The target was an HPt domain-containing protein from Rhodovulum, with the sequence: MFVDLGEARAEGLIEMSVGRIEELLARLAIAAEDGRPETCAGLAREIRAVSDMIGLLSLSWAARGVERAALSRDPVALAATRDRLRRMALRSFRLTEELRHRSG

The starting antibody Fv, numbered sequentially along its heavy (H:) and light (L:) chains, was: VH: QVQLVQSGAEVKKPGSSVKVSCKASGYSIDYLAISWVRQAPGQGLEYLGYIKIFIAKTNYNEKFKGRVTITADKSTSTAYMELSSLRSEDTAVYYCARIFFSSDGDPAFDVWGQGTMVTVSS VL: DVVMTQSPLSLPVTLGQPASISCRSSQSVVLPDGNTNLNWFQQRPGQSPRRLIYKVSNRLSGVPDRFSGSGSGTDFTLKISRVEAEDVGVYYCMQHATTIPTFGQGTKLEIK

The predicted pose of the binder on its target:
């Protein structure tokens, strides 16, 4: 009889991925404050990739907006998209904490 | 550059409480986890707990259950650790630290405060 | 609780000679992604700790290449190929495979 190790492992990978996204968000904030738009774009791309991997589609979409704004070198657009990214990240992370609590 | 600057040394009596502050300078701490680690004289490092500031989530070492409270104030970029019901064995240097736990990125963003000596004696 | 056990606890070394510090975990410290979350920290006299090595063998930016980490399973090693005066201090392994990390007891490296 198989134990469903897939659920426990998937839950652990989501928790690690959320932690990684938190770190990338911190690095993105630093790069933005330092006026490094190419770095912001790269970090946003990483956030998108991790978000896609674990199915956080709203967060992935918001990160795409930051990437585009950073590449366009539009500081108003970058600020607006970063604010949206912050809101989506907060919602996404609270959702993952709620799901972890239920399955734990 | 980001620095973590801690409040000054404290001398406390057994049974009282201490609250150590940890102020980040250089940028906002919103997305960070702030950890608290202590070191008794001549002893090793002991982890107290951390706060994930963005979601206001705390985790504590069970050894300190009910005695430690970790908080943060985003508006002042300051984290706090309060330890209650102090005992002589709580005499230690208390560090705050910003540590990325799950990153295979560049941990060069690790930052440690200078430490705060807390002495518990009658 | 994951107990991290270091040896030796005291390590006197002649300048220019190699040093080796062992760390053993009481259980697996592998993360769900398959990586082993074993770190090494250095604390110089009078200073705050700093991380040298993460994920067993990866040096942080700015850490000299004379520091190397290795190991697998529950047994890990930090090596210094040629000890310099600035290497004096206490070295800690740390696992973070559990919600609350745990440190080893520390190994005090001294120049003899």
């Amino acid at each position: 009889m198989f134990v469903d190790l897939g659920e426990a492992r998937a839950e652990g990978l989501i928790e690690m991925s959320v932690g990684r996204i938190e770190e990338l968000l911190a690095r993105l904030a630093i790069a933005a404050e330092d006026g490094r738009p190419e770095t912001c774009a790269g970090l946003a791309r990483e956030i998108r990739a991790v978000s896609d991997m674990i199915g956080l589609l709203s967060l992935s979409w918001a990160a795409r907006g930051v990437e585009r704004a950073a590449l366009s070198r539009d500081p108003v657009a970058l600020a607006a998209t970063r604010d949206r990214l912050r809101r989506m990240a907060l919602r996404s992370f609270r959702l993952t904490e709620e799901l972890r609590h239920r399955s734990g | 550059q980001v620095q973590l600057v801690q409040s000054g040394a404290e001398v406390k009596k057994p049974g009282s409480s201490v609250k150590v502050s940890c102020k980040a300078s250089g940028y906002s701490i919103d997305y960070l986890a702030i950890s608290w680690v202590r070191q008794a004289p001549g002893q090793g490092l002991e982890y107290l707990g951390y706060i994930k500031i963005f979601i206001a989530k705390t985790n504590y070492n069970e050894k300190f259950k009910g005695r430690v409270t970790i908080t943060a104030d985003k508006s002042t970029s300051t984290a706090y650790m309060e330890l209650s019901s102090l005992r002589s064995e709580d005499t230690a240097v208390y560090y705050c630290a910003r540590i990325f736990f799950s990153s295979d990125g560049d941990p060069a963003f690790d930052v440690w405060g200078q430490g705060t000596m807390v002495t518990v004696s009658s | 609780d994951v107990v991290m056990t270091q040896s030796p606890l005291s390590l006197p070394v002649t300048l220019g000679q190699p040093a080796s510090i062992s760390c053993r975990s009481s259980q697996s410290v592998v993360l769900p992604d398959g990586n082993t979350n074993l770190n090494w920290f250095q604390q110089r006299p009078g200073q705050s700790p700093r991380r040298l090595i993460y994920k067993v063998s990866n040096r942080l930016s700015g850490v000299p290449d004379r520091f190397s980490g290795s190991g697998s399973g529950t047994d890990f090693t930090l090596k210094i190929s040629r000890v310099e005066a600035e290497d004096v201090g206490v070295y800690y392994c740390m696992q973070h495979a559990t919600t609350i990390p745990t440190f080893g007891q520390g190994t005090k490296l001294e120049i003899k």

All structures and binding effects described here were computed, and none was measured.

The first mutant, D to N at position L:33, was predicted to be about as sticky toward the target as the starting baseline. In CDR-L1, L:D33 had rested against target M16, whereas the neutral asparagine found no lasting partner. The pose shifted, and H:F101 and H:S102 lost their backbone hydrogen bonds to target E23. The mutation was set aside.

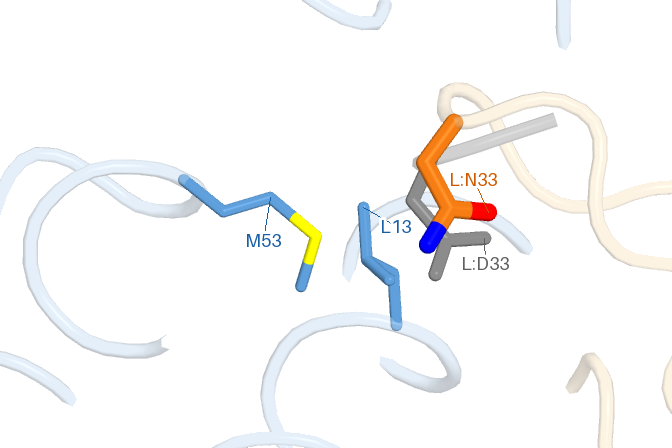
D to N at position L:33 near target L13 and M53, with the old binder overlaid on the new pose, the old side chain gray, the new one orange and target residues blue. Dashes in these pictures mark polar contacts in a single prediction; the description keeps to bonds found in a majority of the models.

With Y to A at position H:31, the binder was predicted to hold the target far more loosely. This CDR-H1 tyrosine had lain against target L25, A26, A29 and R86, and without it the binder could not be placed reliably. A methyl group presumably could not cover the helical surface that the ring had occupied.

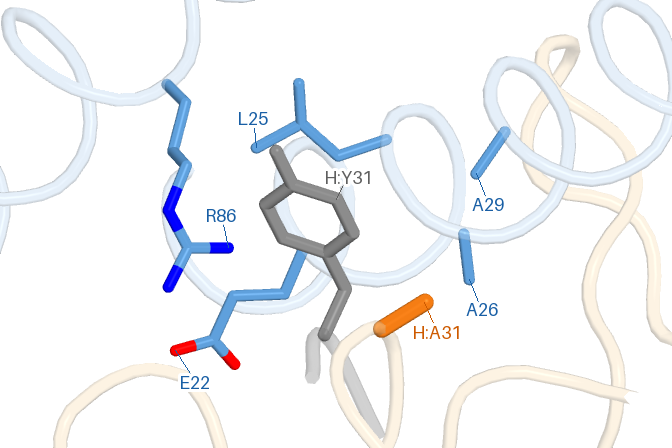
Y to A at position H:31, overlaid on the earlier pose, with target E22, L25, A26, A29 and R86.

Modelling suggested that K to R at position H:52 greatly enhanced recognition of the target. The CDR-H2 lysine had packed against target E22 and formed a salt bridge with it. Arginine kept these contacts, added a bridge to target E15 and lay against V18, probably because its broad guanidinium group could span both carboxylates. In the shifted pose, H:Y50 and H:K57 also engaged target E15, although the CDR-H3 backbone bonds to E23 disappeared. This mutant became the baseline.

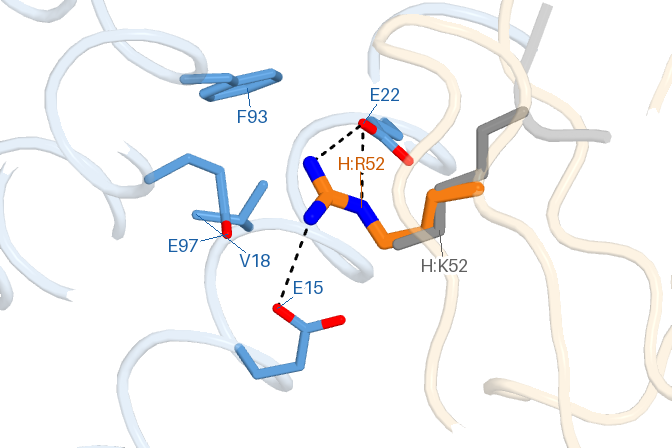
K to R at position H:52, with target E15, V18, E22, F93 and E97.

R to H at position H:52 was expected to weaken binding severely. Where arginine had linked target E15 and E22, the histidine mutant yielded no trustworthy pose. Histidine is shorter and mostly uncharged at neutral pH, which plausibly made it a poor partner for this acidic patch. Arginine was retained.

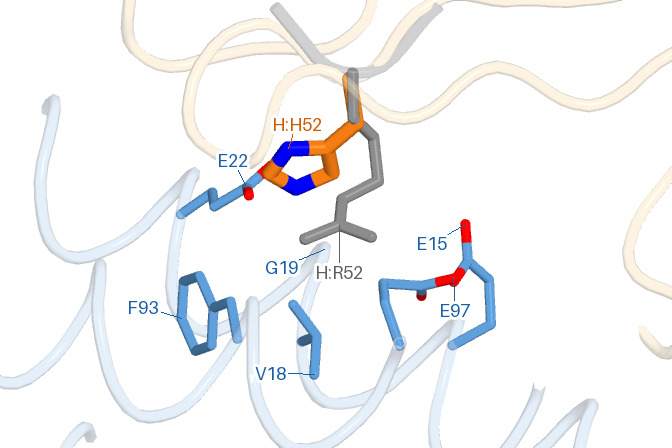
R to H at position H:52, overlaid on the earlier pose, with target E15, V18, G19 and E22.

The model suggested that D to E at position H:30 left affinity higher than before. Both acids formed a salt bridge from CDR-H1 to target R86, so the extra methylene may simply have eased its geometry. Elsewhere, H:K57 came to rest on target E15 and L:S28 gained a backbone hydrogen bond to target R9, while H:I55 and L:T99 lost their packing against target E97 and E15, respectively. The mutation joined the baseline.

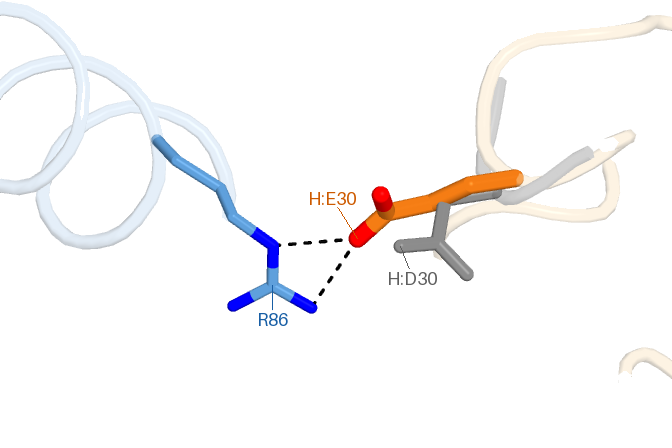
D to E at position H:30, with target R86.

The next mutant combined D to Q at position H:104, S to E at L:28, P to Y at L:32 and A to K at L:97, and was predicted to be far less sticky toward the target. H:Q104 exchanged a salt bridge with target R20 for packing, although a hydrogen bond replaced the like-charge approach to target E46. L:E28 lost the backbone bond to target R9, L:Y32 lay on R9 and G12 instead of R9 and L13, and L:K97 found no stable partner. H:R52 also lost hold of target E15 and V18. That disruption may have mattered, but no single mutation could be blamed, and none was kept.

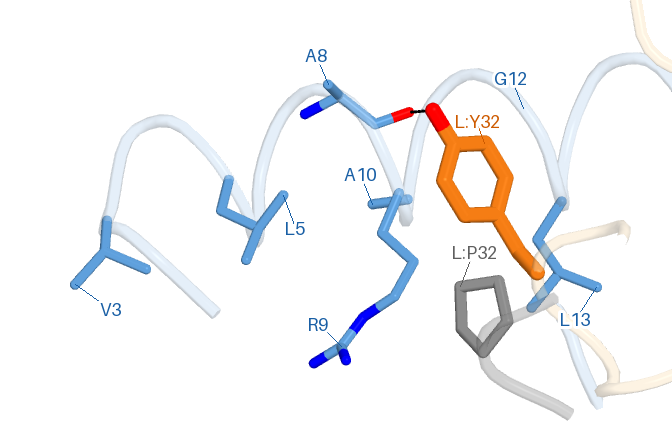
P to Y at position L:32, with target A8, R9, G12 and L13.

With S to P at position H:28, F to Y at H:101, F to L at H:109 and D to N at L:33, the binder was predicted to grip the target more tightly. H:P28 settled against target A26 and I30, a nonpolar patch suited to its ring, whereas serine had made no lasting contact. H:Y101 lay on target G19 instead of M16, H:L109 gave up the contact with target R27, and L:N33 touched target M16 instead of L13. As the pose shifted, target E23 gained a hydrogen bond from H:Y27 and lost a salt bridge with H:R98. The gain could not be apportioned, though the L:33 mutation had earlier been neutral alone. All four entered the baseline.

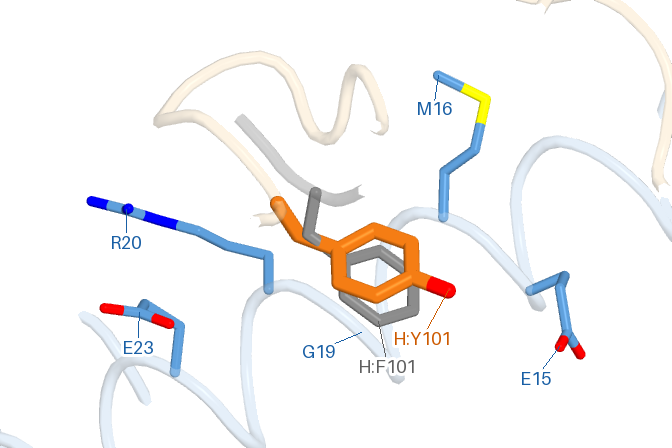
F to Y at position H:101, with target E15, M16, G19, R20 and E23.

Modelling suggested that Y to K at position H:31 greatly hindered recognition. Tyrosine had covered target L25 and A26, but lysine reached only A26. The pose moved, H:P28 lost its packing, and the bridge from H:E30 to target R86 broke. A flexible cation was probably ill suited to a nonpolar patch beside an arginine.

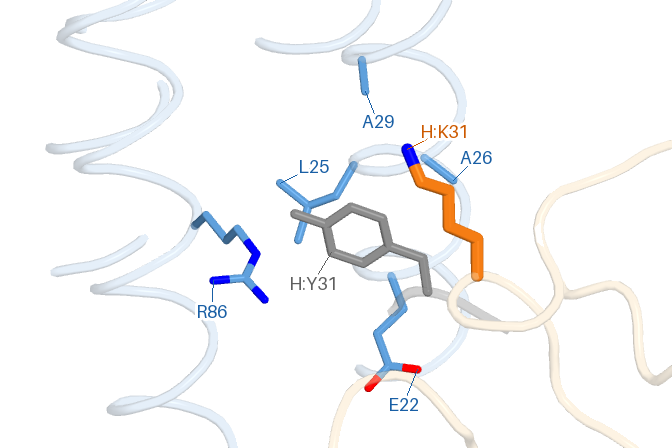
Y to K at position H:31, with target E22, L25, A26, A29 and R86.

Y to S at position H:31 was expected to weaken binding. Serine likewise kept target A26 and lost L25, and new contacts, including H:F54 with target L25 and H:R52 with target E97, apparently did not compensate. Every replacement thus pointed to a need for the ring, although the contacts did not explain why serine cost less than alanine had on an earlier baseline. Tyrosine stayed.

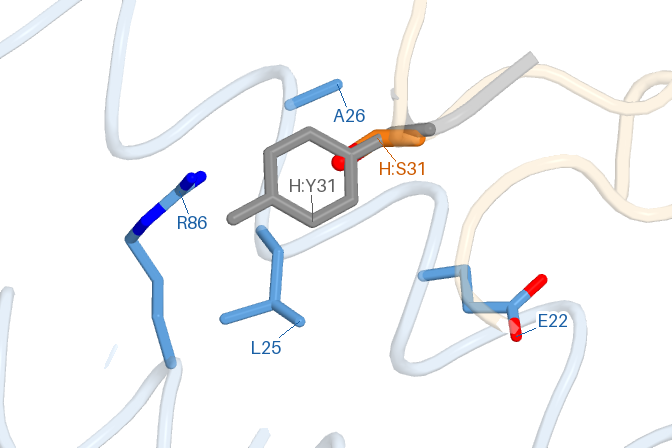
Y to S at position H:31, with target E22, L25, A26 and R86.

According to the model, G to A at position H:105 left affinity about where it was. The CDR-H3 glycine had only grazed target M16 and R20, and alanine packed against M16. This small nonpolar contact brought no evident benefit, and the baseline stood.

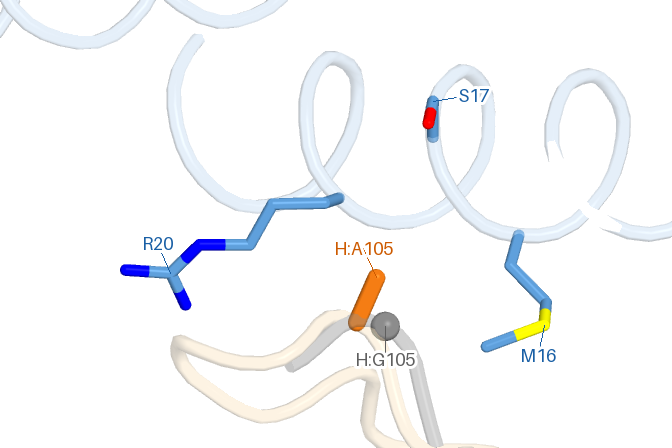
G to A at position H:105, with target M16, S17 and R20.

In the prediction, R to I at position H:52 rendered the binder less sticky toward the target. Isoleucine merely brushed target E22, forfeiting the salt bridges and the contact with V18, while H:I55 came away from target F93 and R94. Hydrophobic bulk seemed no substitute for a long, positively charged side chain, and arginine remained.

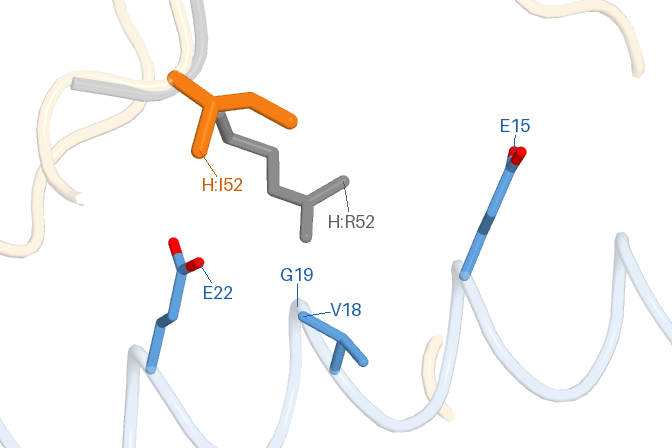
R to I at position H:52, with target E15, V18, G19 and E22.

As for S to G at position H:102, the mutant was predicted to bind much like the baseline. Serine had made only glancing contact with target R20, whereas glycine formed a backbone hydrogen bond to it. Greater loop flexibility may have offset that bond, and the mutation was not carried forward.

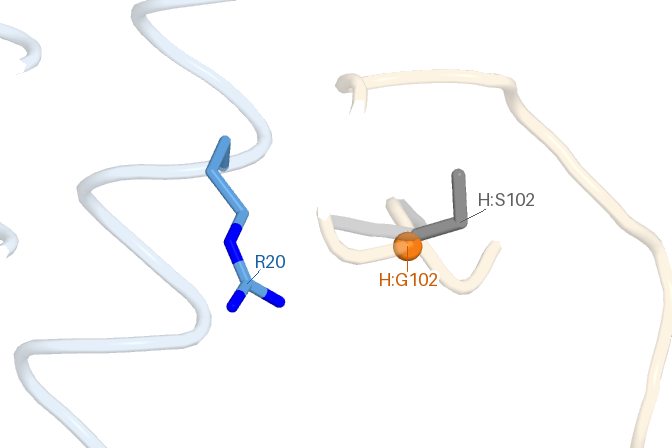
S to G at position H:102, with target R20.

Modelling suggested that S to A at position H:102 did not appreciably affect recognition. Alanine, like serine, scarcely reached target R20, so the hydroxyl appeared to contribute little. The baseline was unchanged.

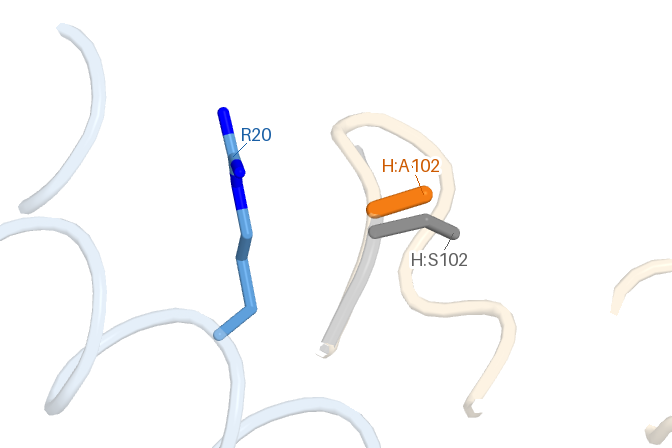
S to A at position H:102, with target R20.

D to S at position H:106 was expected to leave binding essentially as it was. Both side chains only skimmed target M16, suggesting that this CDR-H3 charge mattered little at the interface. Aspartate was kept.

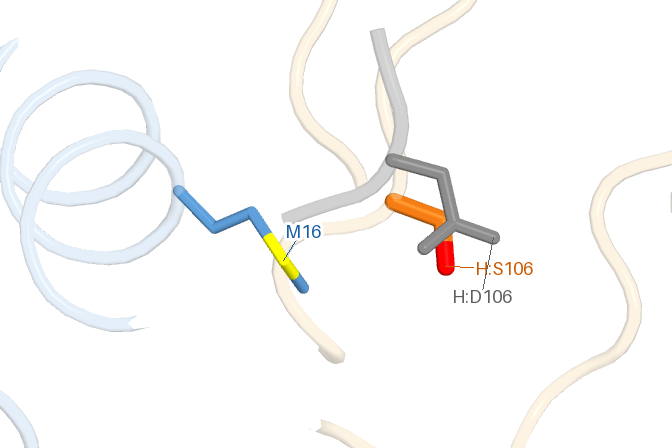
D to S at position H:106, with target M16.

The model suggested that R to Y at position H:52, S to Y at H:103, D to A at H:104 and L to Y at L:31 together left affinity far lower than before. H:Y52 packed against target E22 and hydrogen-bonded to it, but the salt bridges were gone. In the shifted pose, the formerly peripheral H:103 contacted target M16, V18 and G19, and H:A104 also rested on M16, while L:Y31 lost the packing that leucine had made there. H:K57 lost its bridge to target E15, and H:Y27 its contacts with E23 and I30. Removal of the arginine was a likely contributor, although this mutant did not isolate it. The set was discarded.

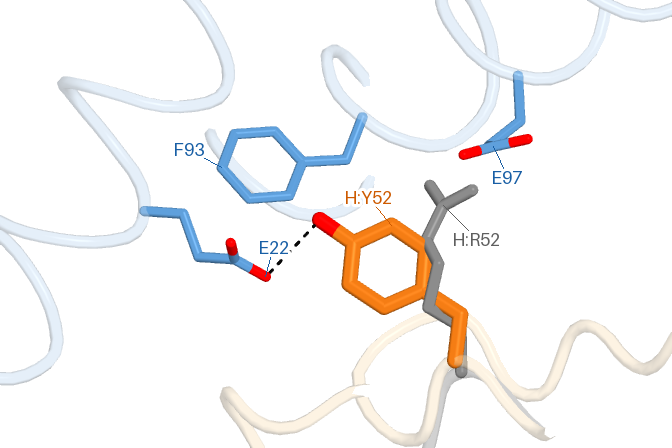
R to Y at position H:52, with the old binder overlaid on the new pose, beside target E22, F93 and E97.

The best design overall therefore carried H:P28, H:E30, H:R52, H:Y101, H:L109 and L:N33. It had a confidently modelled interface and was predicted to bind far better than the starting design.

Its sequence was: VH: QVQLVQSGAEVKKPGSSVKVSCKASGYPIEYLAISWVRQAPGQGLEYLGYIRIFIAKTNYNEKFKGRVTITADKSTSTAYMELSSLRSEDTAVYYCARIFYSSDGDPALDVWGQGTMVTVSS VL: DVVMTQSPLSLPVTLGQPASISCRSSQSVVLPNGNTNLNWFQQRPGQSPRRLIYKVSNRLSGVPDRFSGSGSGTDFTLKISRVEAEDVGVYYCMQHATTIPTFGQGTKLEIK

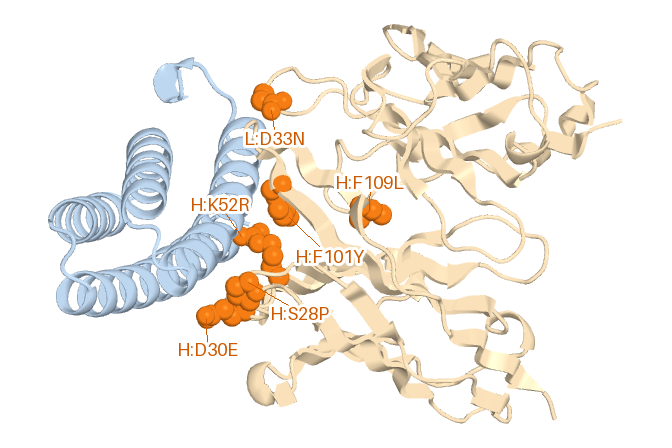
The whole final complex, with the target pale blue, the binder pale orange and side chains that differ from the start as orange spheres.

Taken together, the predictions favored a binder that matched the charges on the target's helices and covered the nonpolar surface between them. The clearest preferences were for arginine at H:52, spanning target E15 and E22, and for tyrosine at H:31, over target L25 and A26. Glutamate was preferred to aspartate at H:30, opposite target R86. Other contacts had less direct support: H:Y27 and H:P28 lay on target A26 and I30, hydrophobic H:F54 and H:I55 met the helix around target F93, H:K57 bridged target E15 and E97, and L:L31 and L:P32 covered target M16.

The predictions disfavored small or cationic side chains at H:31 and shorter or neutral ones at H:52. Both combinations that placed a tyrosine in CDR-L1 also fared poorly, although the cause was not isolated. Small substitutions at H:102, H:105 and H:106 were tolerated but brought no predicted gain, even when they added a contact.